The starting design was a 64-residue, three-helix minibinder directed against a DUF1795 domain-containing protein from Chryseobacterium. All structures and binding changes described here were predicted computationally, and none was observed experimentally.

Target sequence: MIKKLSLLFFFSIFFWSSAQKADSLQIDFPDKYKLKLANSKENMQMKVLEYIPENENWENYSIIITKLTMKNTASLPMQTLFDYHKKMAEEKVVNLKVTEISRNKEGEKEYKLFTMEADAYKDAAGTESQVYYFIKGNQDIILCIAAIKQKKLPAEFIEEWSNIFLKSRIIK

Starting binder sequence: ELISAEELAEFVKQDGNRTRKMALVISAAAMKKESNRLARAARGDDSDDDEDVEEDIRFLFEDI

Here is the predicted structure of the unmutated complex.
């Protein structure tokens, strides 16, 4: 009895360690952008993937998609993360406009989808405006950003990337 | 478990757009604030010390 219980306990611990994986979000990129992975970094707390069109570079990209996995953050309130992002962005850009597109209904998987538009960086040339998507997985929060170098996002860009992010799926 | 300023600095150093650098630093700051709040709650500490954590990371944000 005790040996069998000890073996199950050791299996449970080993299985637990082997089964602990970061959440993975599958995003279906539209073919027209020809997006390819341009940067991949990971440490114990975060994983960052960045995608730009295959024939572009860091100086001249027309669009960049960022997927940031914040590991082991399931306890972080989504509103706290949103408020912090808005507050800090206001310090760096001119005339920040944040517009909510949608969020989860009560009891459903937690997400926030919104835009951030800015006229300029305060201390550098140019600007970027973004469609932002926060989604809570089983263990992590995942932040997805579709960014272009424009003060105002075209309505079709907002609609396209909102739909892409809302259709994305957490996979194991 | 807590992300250090040195680890965040290394993660932010890579070439990339300012939006991504901002998102990384801001997200790390929010994670550290929440982790510290949970640790204080687990000890029964009711103090509000979040300001010190933000200062440790703020110099990286200033460089963006």
């Amino acid at each position: 009895m005790i040996k069998k219980l000890s073996l199950l306990f050791f299996f449970s611990i080993f299985f637990w360690s082997s089964a602990q994986k970061a959440d993975s979000l599958q995003i279906d990129f539209p073919d027209k952008y020809k997006l390819k992975l341009a940067n991949s970094k990971e440490n114990m707390q975060m994983k960052v993937l960045e995608y730009i069109p295959e024939n572009e570079n860091w100086e001249n990209y027309s669009i960049i998609i960022t997927k940031l996995t914040m590991k082991n953050t399931a306890s972080l309130p989504m509103q706290t993360l949103f408020d912090y992002h808005k507050k800090m962005a206001e310090e760096k850009v001119v005339n920040l406009k944040v517009t909510e597109i949608s969020r989860n209904k009560e009891g459903e998987k937690e997400y926030k989808l919104f835009t951030m538009e800015a006229d300029a960086y305060k201390d550098a040339a140019g600007t970027e405006s973004q469609v932002y998507y926060f989604i809570k997985g089983n263990q992590d929060i995942i932040l997805c950003i579709a960014a272009i170098k424009q003060k105002k996002l075209p309505a079709e860009f907002i609609e396209e990337w909102s739909n892409i992010f809302l259709k994305s799926r957490i996979i194991k | 478990e807590l992300i250090s300023a040195e680890e965040l600095a290394e993660f932010v150093k890579q070439d990339g757009n300012r939006t991504r650098k901002m998102a990384l630093v801001i997200s790390a700051a929010a994670m550290k604030k929440e982790s510290n709040r949970l640790a204080r709650a687990a000890r029964g500490d009711d103090s509000d010390d979040d300001e010190d954590v933000e200062e440790d990371i703020r110099f990286l944000f200033e460089d963006i």

Binder helix 2 formed the center of the interface, laying L24, I26, A30 and M31 against a largely nonpolar surface that included target M46, L68, M70, Y84 and M88. On one flank, F11 of helix 1 rested on the target strands around K41 and V48. On the other, helix 3 met the target helix that runs through Y84 and K92. Each round tested one substitution in the baseline, the best design up to that point.

## Round 1: R18P

R18P was predicted to be deleterious. Near the start of helix 2, the arginine had lain against target Y121 and A124 and formed a salt bridge with D123. Proline lacks both its reach and its charge, and the variant could not be placed reliably on the target.

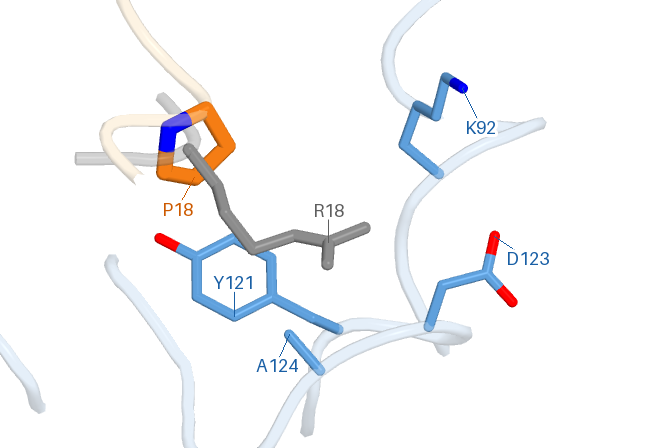
R18P beside target K92, Y121, D123 and A124, with the old side chain in gray, the new one in orange and target residues in blue. Each close-up shows one of several predicted models, with close polar atoms joined by dashes; the text counts only contacts that most of the models share.

## Round 2: S27N

Computed binding went down with S27N. The serine, midway along helix 2, had touched target M70 and hydrogen-bonded to H85. Asparagine may have been too large for this site, although no dependable complex was available to confirm that.

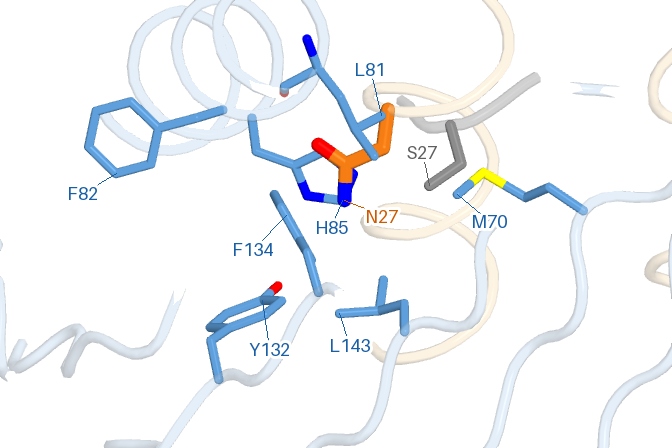
S27N overlaid on the earlier pose, near target M70, L81, H85 and Y132.

## Round 3: R18G

R18G was expected to reduce affinity, and its binding mode was uncertain. Glycine removed the side chain that had reached target Y121, D123 and A124, and its flexibility may also have loosened helix 2.

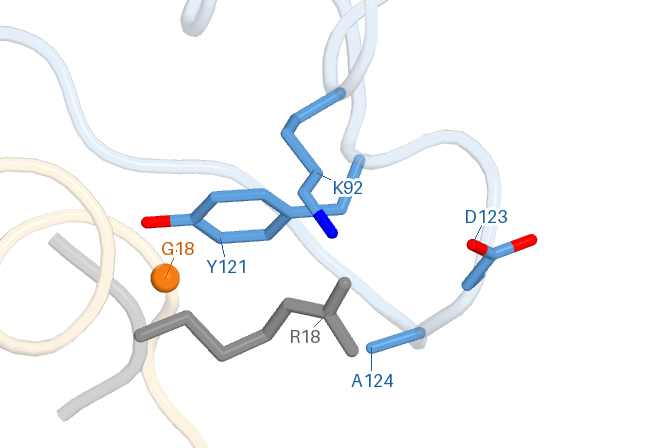
R18G with target K92, Y121, D123 and A124.

## Round 4: I64Q

I64Q, at the binder's C terminus, was predicted to be harmful and left the complex poorly defined. The isoleucine had made a backbone hydrogen bond to target K92. Glutamine could in principle do the same, so the contacts did not explain the result.

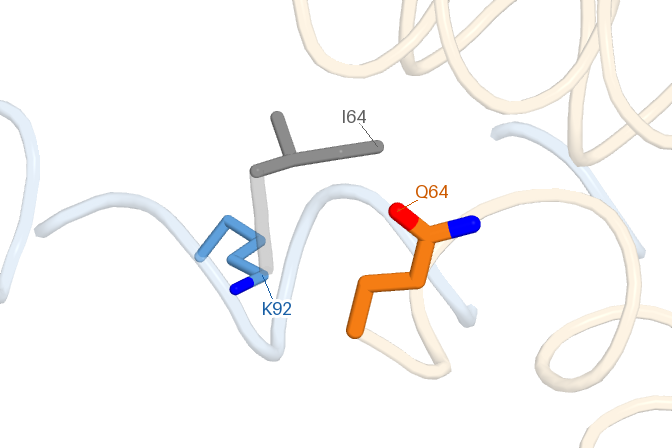
I64Q overlaid on the earlier pose, beside target K92.

## Round 5: R18Y

With R18Y, computed binding went down, and the starting design remained the baseline. Tyrosine removed a positive charge near target K92 but could not form the salt bridge to D123, and no reliable placement emerged. Losses with three such different replacements suggested that arginine's combination of length and charge mattered in this background.

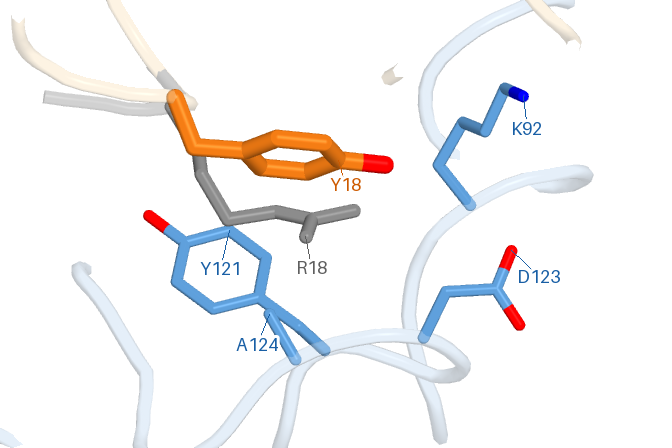
R18Y with target K92, Y121, D123 and A124.

## Round 6: F61S

F61S was expected to enhance affinity greatly and became the baseline. In helix 3, serine gave up the phenylalanine's packing against target M88, E91 and K92 but kept the backbone hydrogen bond to K92. Distant contacts shifted too: binder L2 and I3 made new interactions with target Q45, while binder S27 lost its hydrogen bond to target H85. Removing the ring may have let the whole binder settle more favorably.

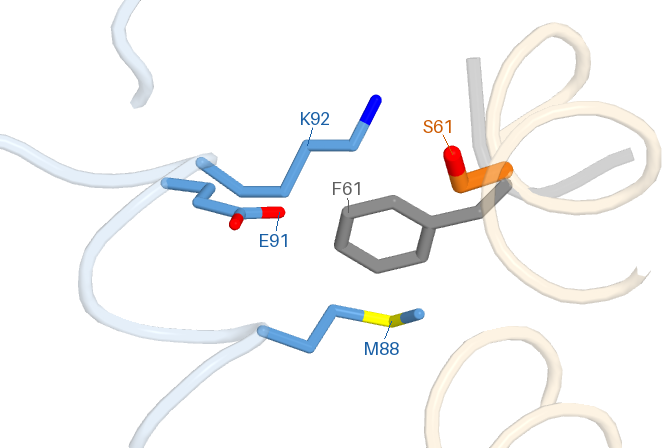
F61S with target M88, E91 and K92.

## Round 7: E34L

Computed binding fell sharply with E34L, and the binder's position became uncertain. The helix 2 glutamate had contacted target loop residues S75 and L76, hydrogen-bonding to S75. A leucine side chain cannot make that bond and was probably a poor match for this partly polar edge.

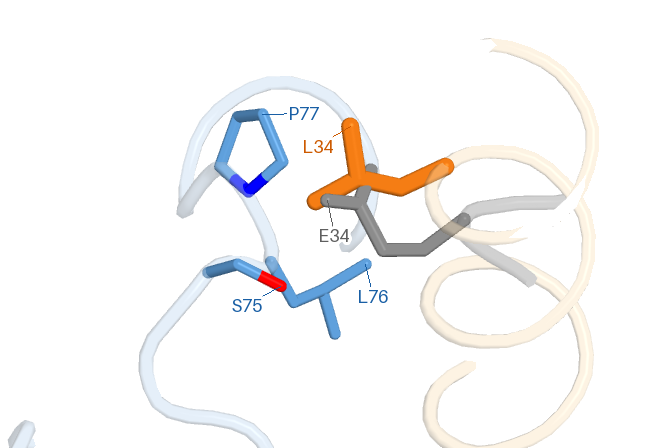
E34L overlaid on the earlier pose, near target S75, L76 and P77.

## Round 8: K33R

K33R was predicted to be deleterious, despite conserving the charge. The helix 2 lysine had rested on target T80 and Y84, whereas arginine left T80 and added a hydrogen bond to Y84. Binder L24, V25 and E34 also lost interactions with target V48, M88 and S75, respectively, which may have outweighed the new bond.

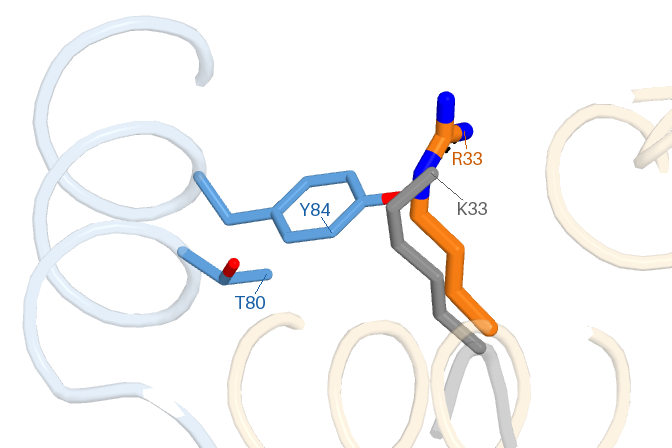
K33R with target T80 and Y84.

## Round 9: I57D

I57D was expected to reduce affinity substantially and gave no trustworthy complex. The helix 3 isoleucine had leaned on target Y84. Aspartate is costly to shield from water and is a weaker helix former, and either property could have contributed.

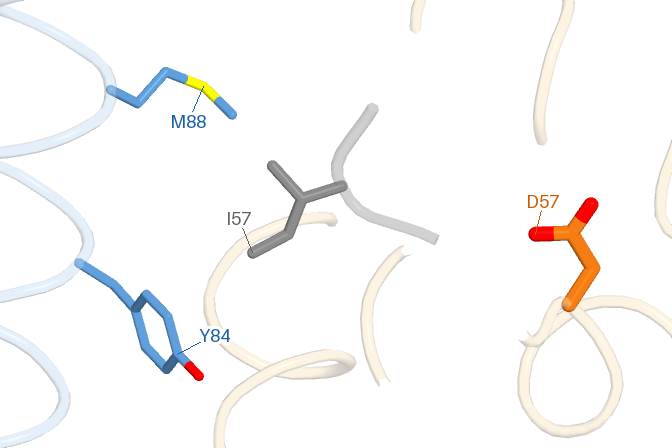
I57D overlaid on the earlier pose, near target Y84 and M88.

## Round 10: G16P

Computed binding went up with G16P, which joined F61S in the baseline. In the loop between helices 1 and 2, glycine had only grazed target W58, whereas the proline ring sat against it and probably stiffened the turn. Neighboring binder D15 gained a salt bridge to target K41 but also approached the negatively charged E50. Hydrogen bonds from binder Q14 to target K41 and from binder T19 to target Q130 were lost.

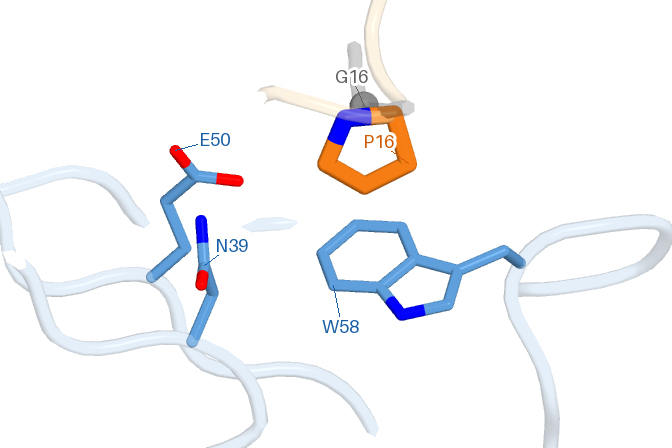
G16P with target N39, E50 and W58.

## Round 11: F11R

F11R was predicted to be very harmful, leaving no well-defined binding mode. The phenylalanine had covered target K41, E42, N43, M46 and V48. Arginine probably suited the nonpolar M46 and V48 poorly, and it would have brought a positive charge close to K41.

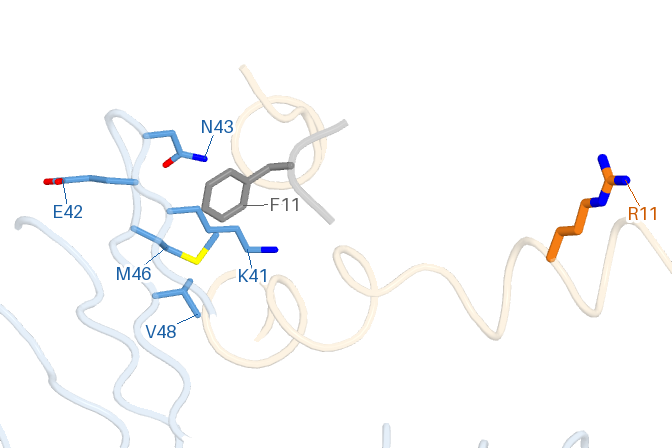
F11R overlaid on the earlier pose, against target K41, E42, N43, M46 and V48.

## Round 12: D15F

D15F was predicted to be beneficial and was carried forward. This loop position lost its salt bridge to target K41, but the new ring lay across K41, V48 and E50. Broader packing and relief of the repulsion with E50 plausibly more than repaid the loss. Among other shifts, binder Q14 gained a backbone hydrogen bond to target N39.

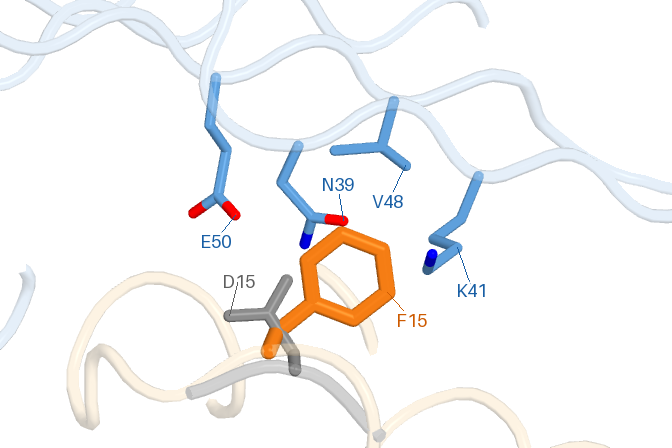
D15F with target N39, K41, V48 and E50.

## Round 13: E1L

E1L was predicted to be neutral and was not retained. The N-terminal glutamate had made only marginal contact with target M44 and Q45, while leucine settled against M44. A nonpolar contact at a presumably mobile chain end may have been worth little.

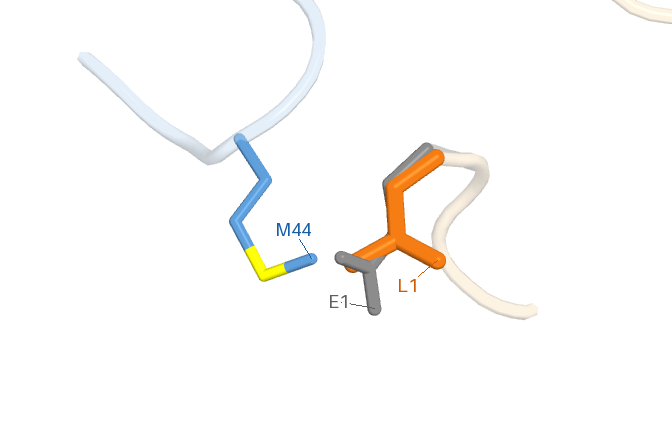
E1L beside target M44.

## Round 14: P16L

Computed binding dropped steeply with P16L, and the variant could not be positioned with confidence. Leucine, like the proline that had rested on target W58, is nonpolar. Proline's advantage over both leucine and glycine therefore pointed to its compact shape or backbone restraint, beyond hydrophobicity alone.

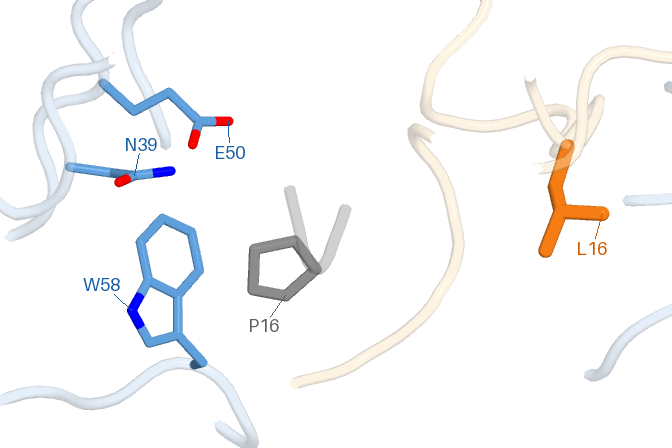
P16L overlaid on the earlier pose, near target N39, E50 and W58.

## Round 15: L24M

L24M was predicted to be harmless but offered no advantage, so the baseline kept leucine. Methionine preserved the helix 2 contacts with target M46 and V48 and lost the one with L68, while binder I3 gained contact with target N43. The site appeared to tolerate either of these similarly sized nonpolar side chains.

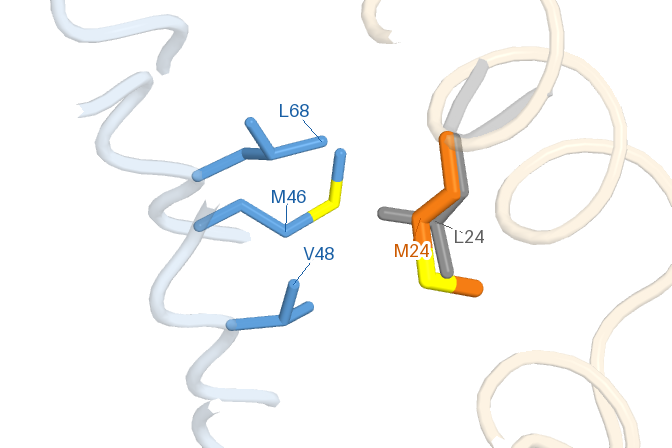
L24M with target M46, V48 and L68.

## Round 16: S61W

S61W was expected to reduce affinity and was set aside. Tryptophan kept the backbone hydrogen bond to target K92, added packing against M88 and K92, and hydrogen-bonded to E91. However, binder M22 lost contact with target M88 and Y121, as did binder R18 with target A124. As with phenylalanine, a large ring here seemed to gain local contacts at the expense of the overall fit.

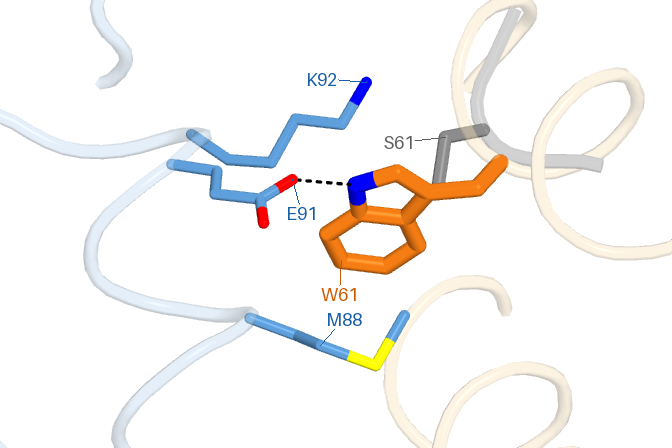
S61W with target M88, E91 and K92.

## Final design and target preferences

The best design combined D15F, G16P and F61S. Its computed binding was far better than that of the starting design, and its interface was predicted with confidence.

Final binder sequence: ELISAEELAEFVKQFPNRTRKMALVISAAAMKKESNRLARAARGDDSDDDEDVEEDIRFLSEDI

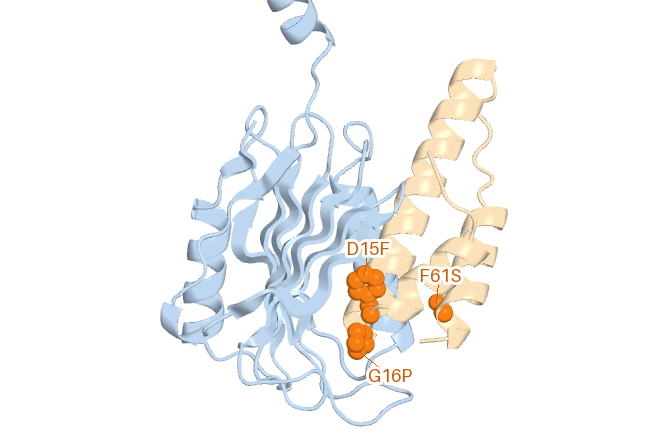
The final complex, with the target in pale blue, the binder in pale orange and the side chains changed by D15F, G16P and F61S as orange spheres.

The predictions favored a binder with aromatic side chains at positions 11 and 15, covering the target strands around K41 and V48, and proline at 16 against target W58. Helix 2 carried the nonpolar center through M22, L24, I26, A30 and M31. Of these, only position 24 was varied, and it accepted leucine or methionine. Around that center, the preferred residues were arginine at 18 near target Y121, a small serine at 27 for target H85, lysine at 33 along target T80 and Y84, and glutamate at 34 for target S75. Toward the C terminus, serine was favored at 61 and isoleucine at 57 and 64, although neither isoleucine was among the final contacts.

The predictions disfavored charge in place of binder F11 or I57, leucine in place of P16 or E34, and large aromatic rings at 61. At positions 33 and 61, an extra hydrogen bond did not raise computed binding when contacts along helix 2 were lost with it.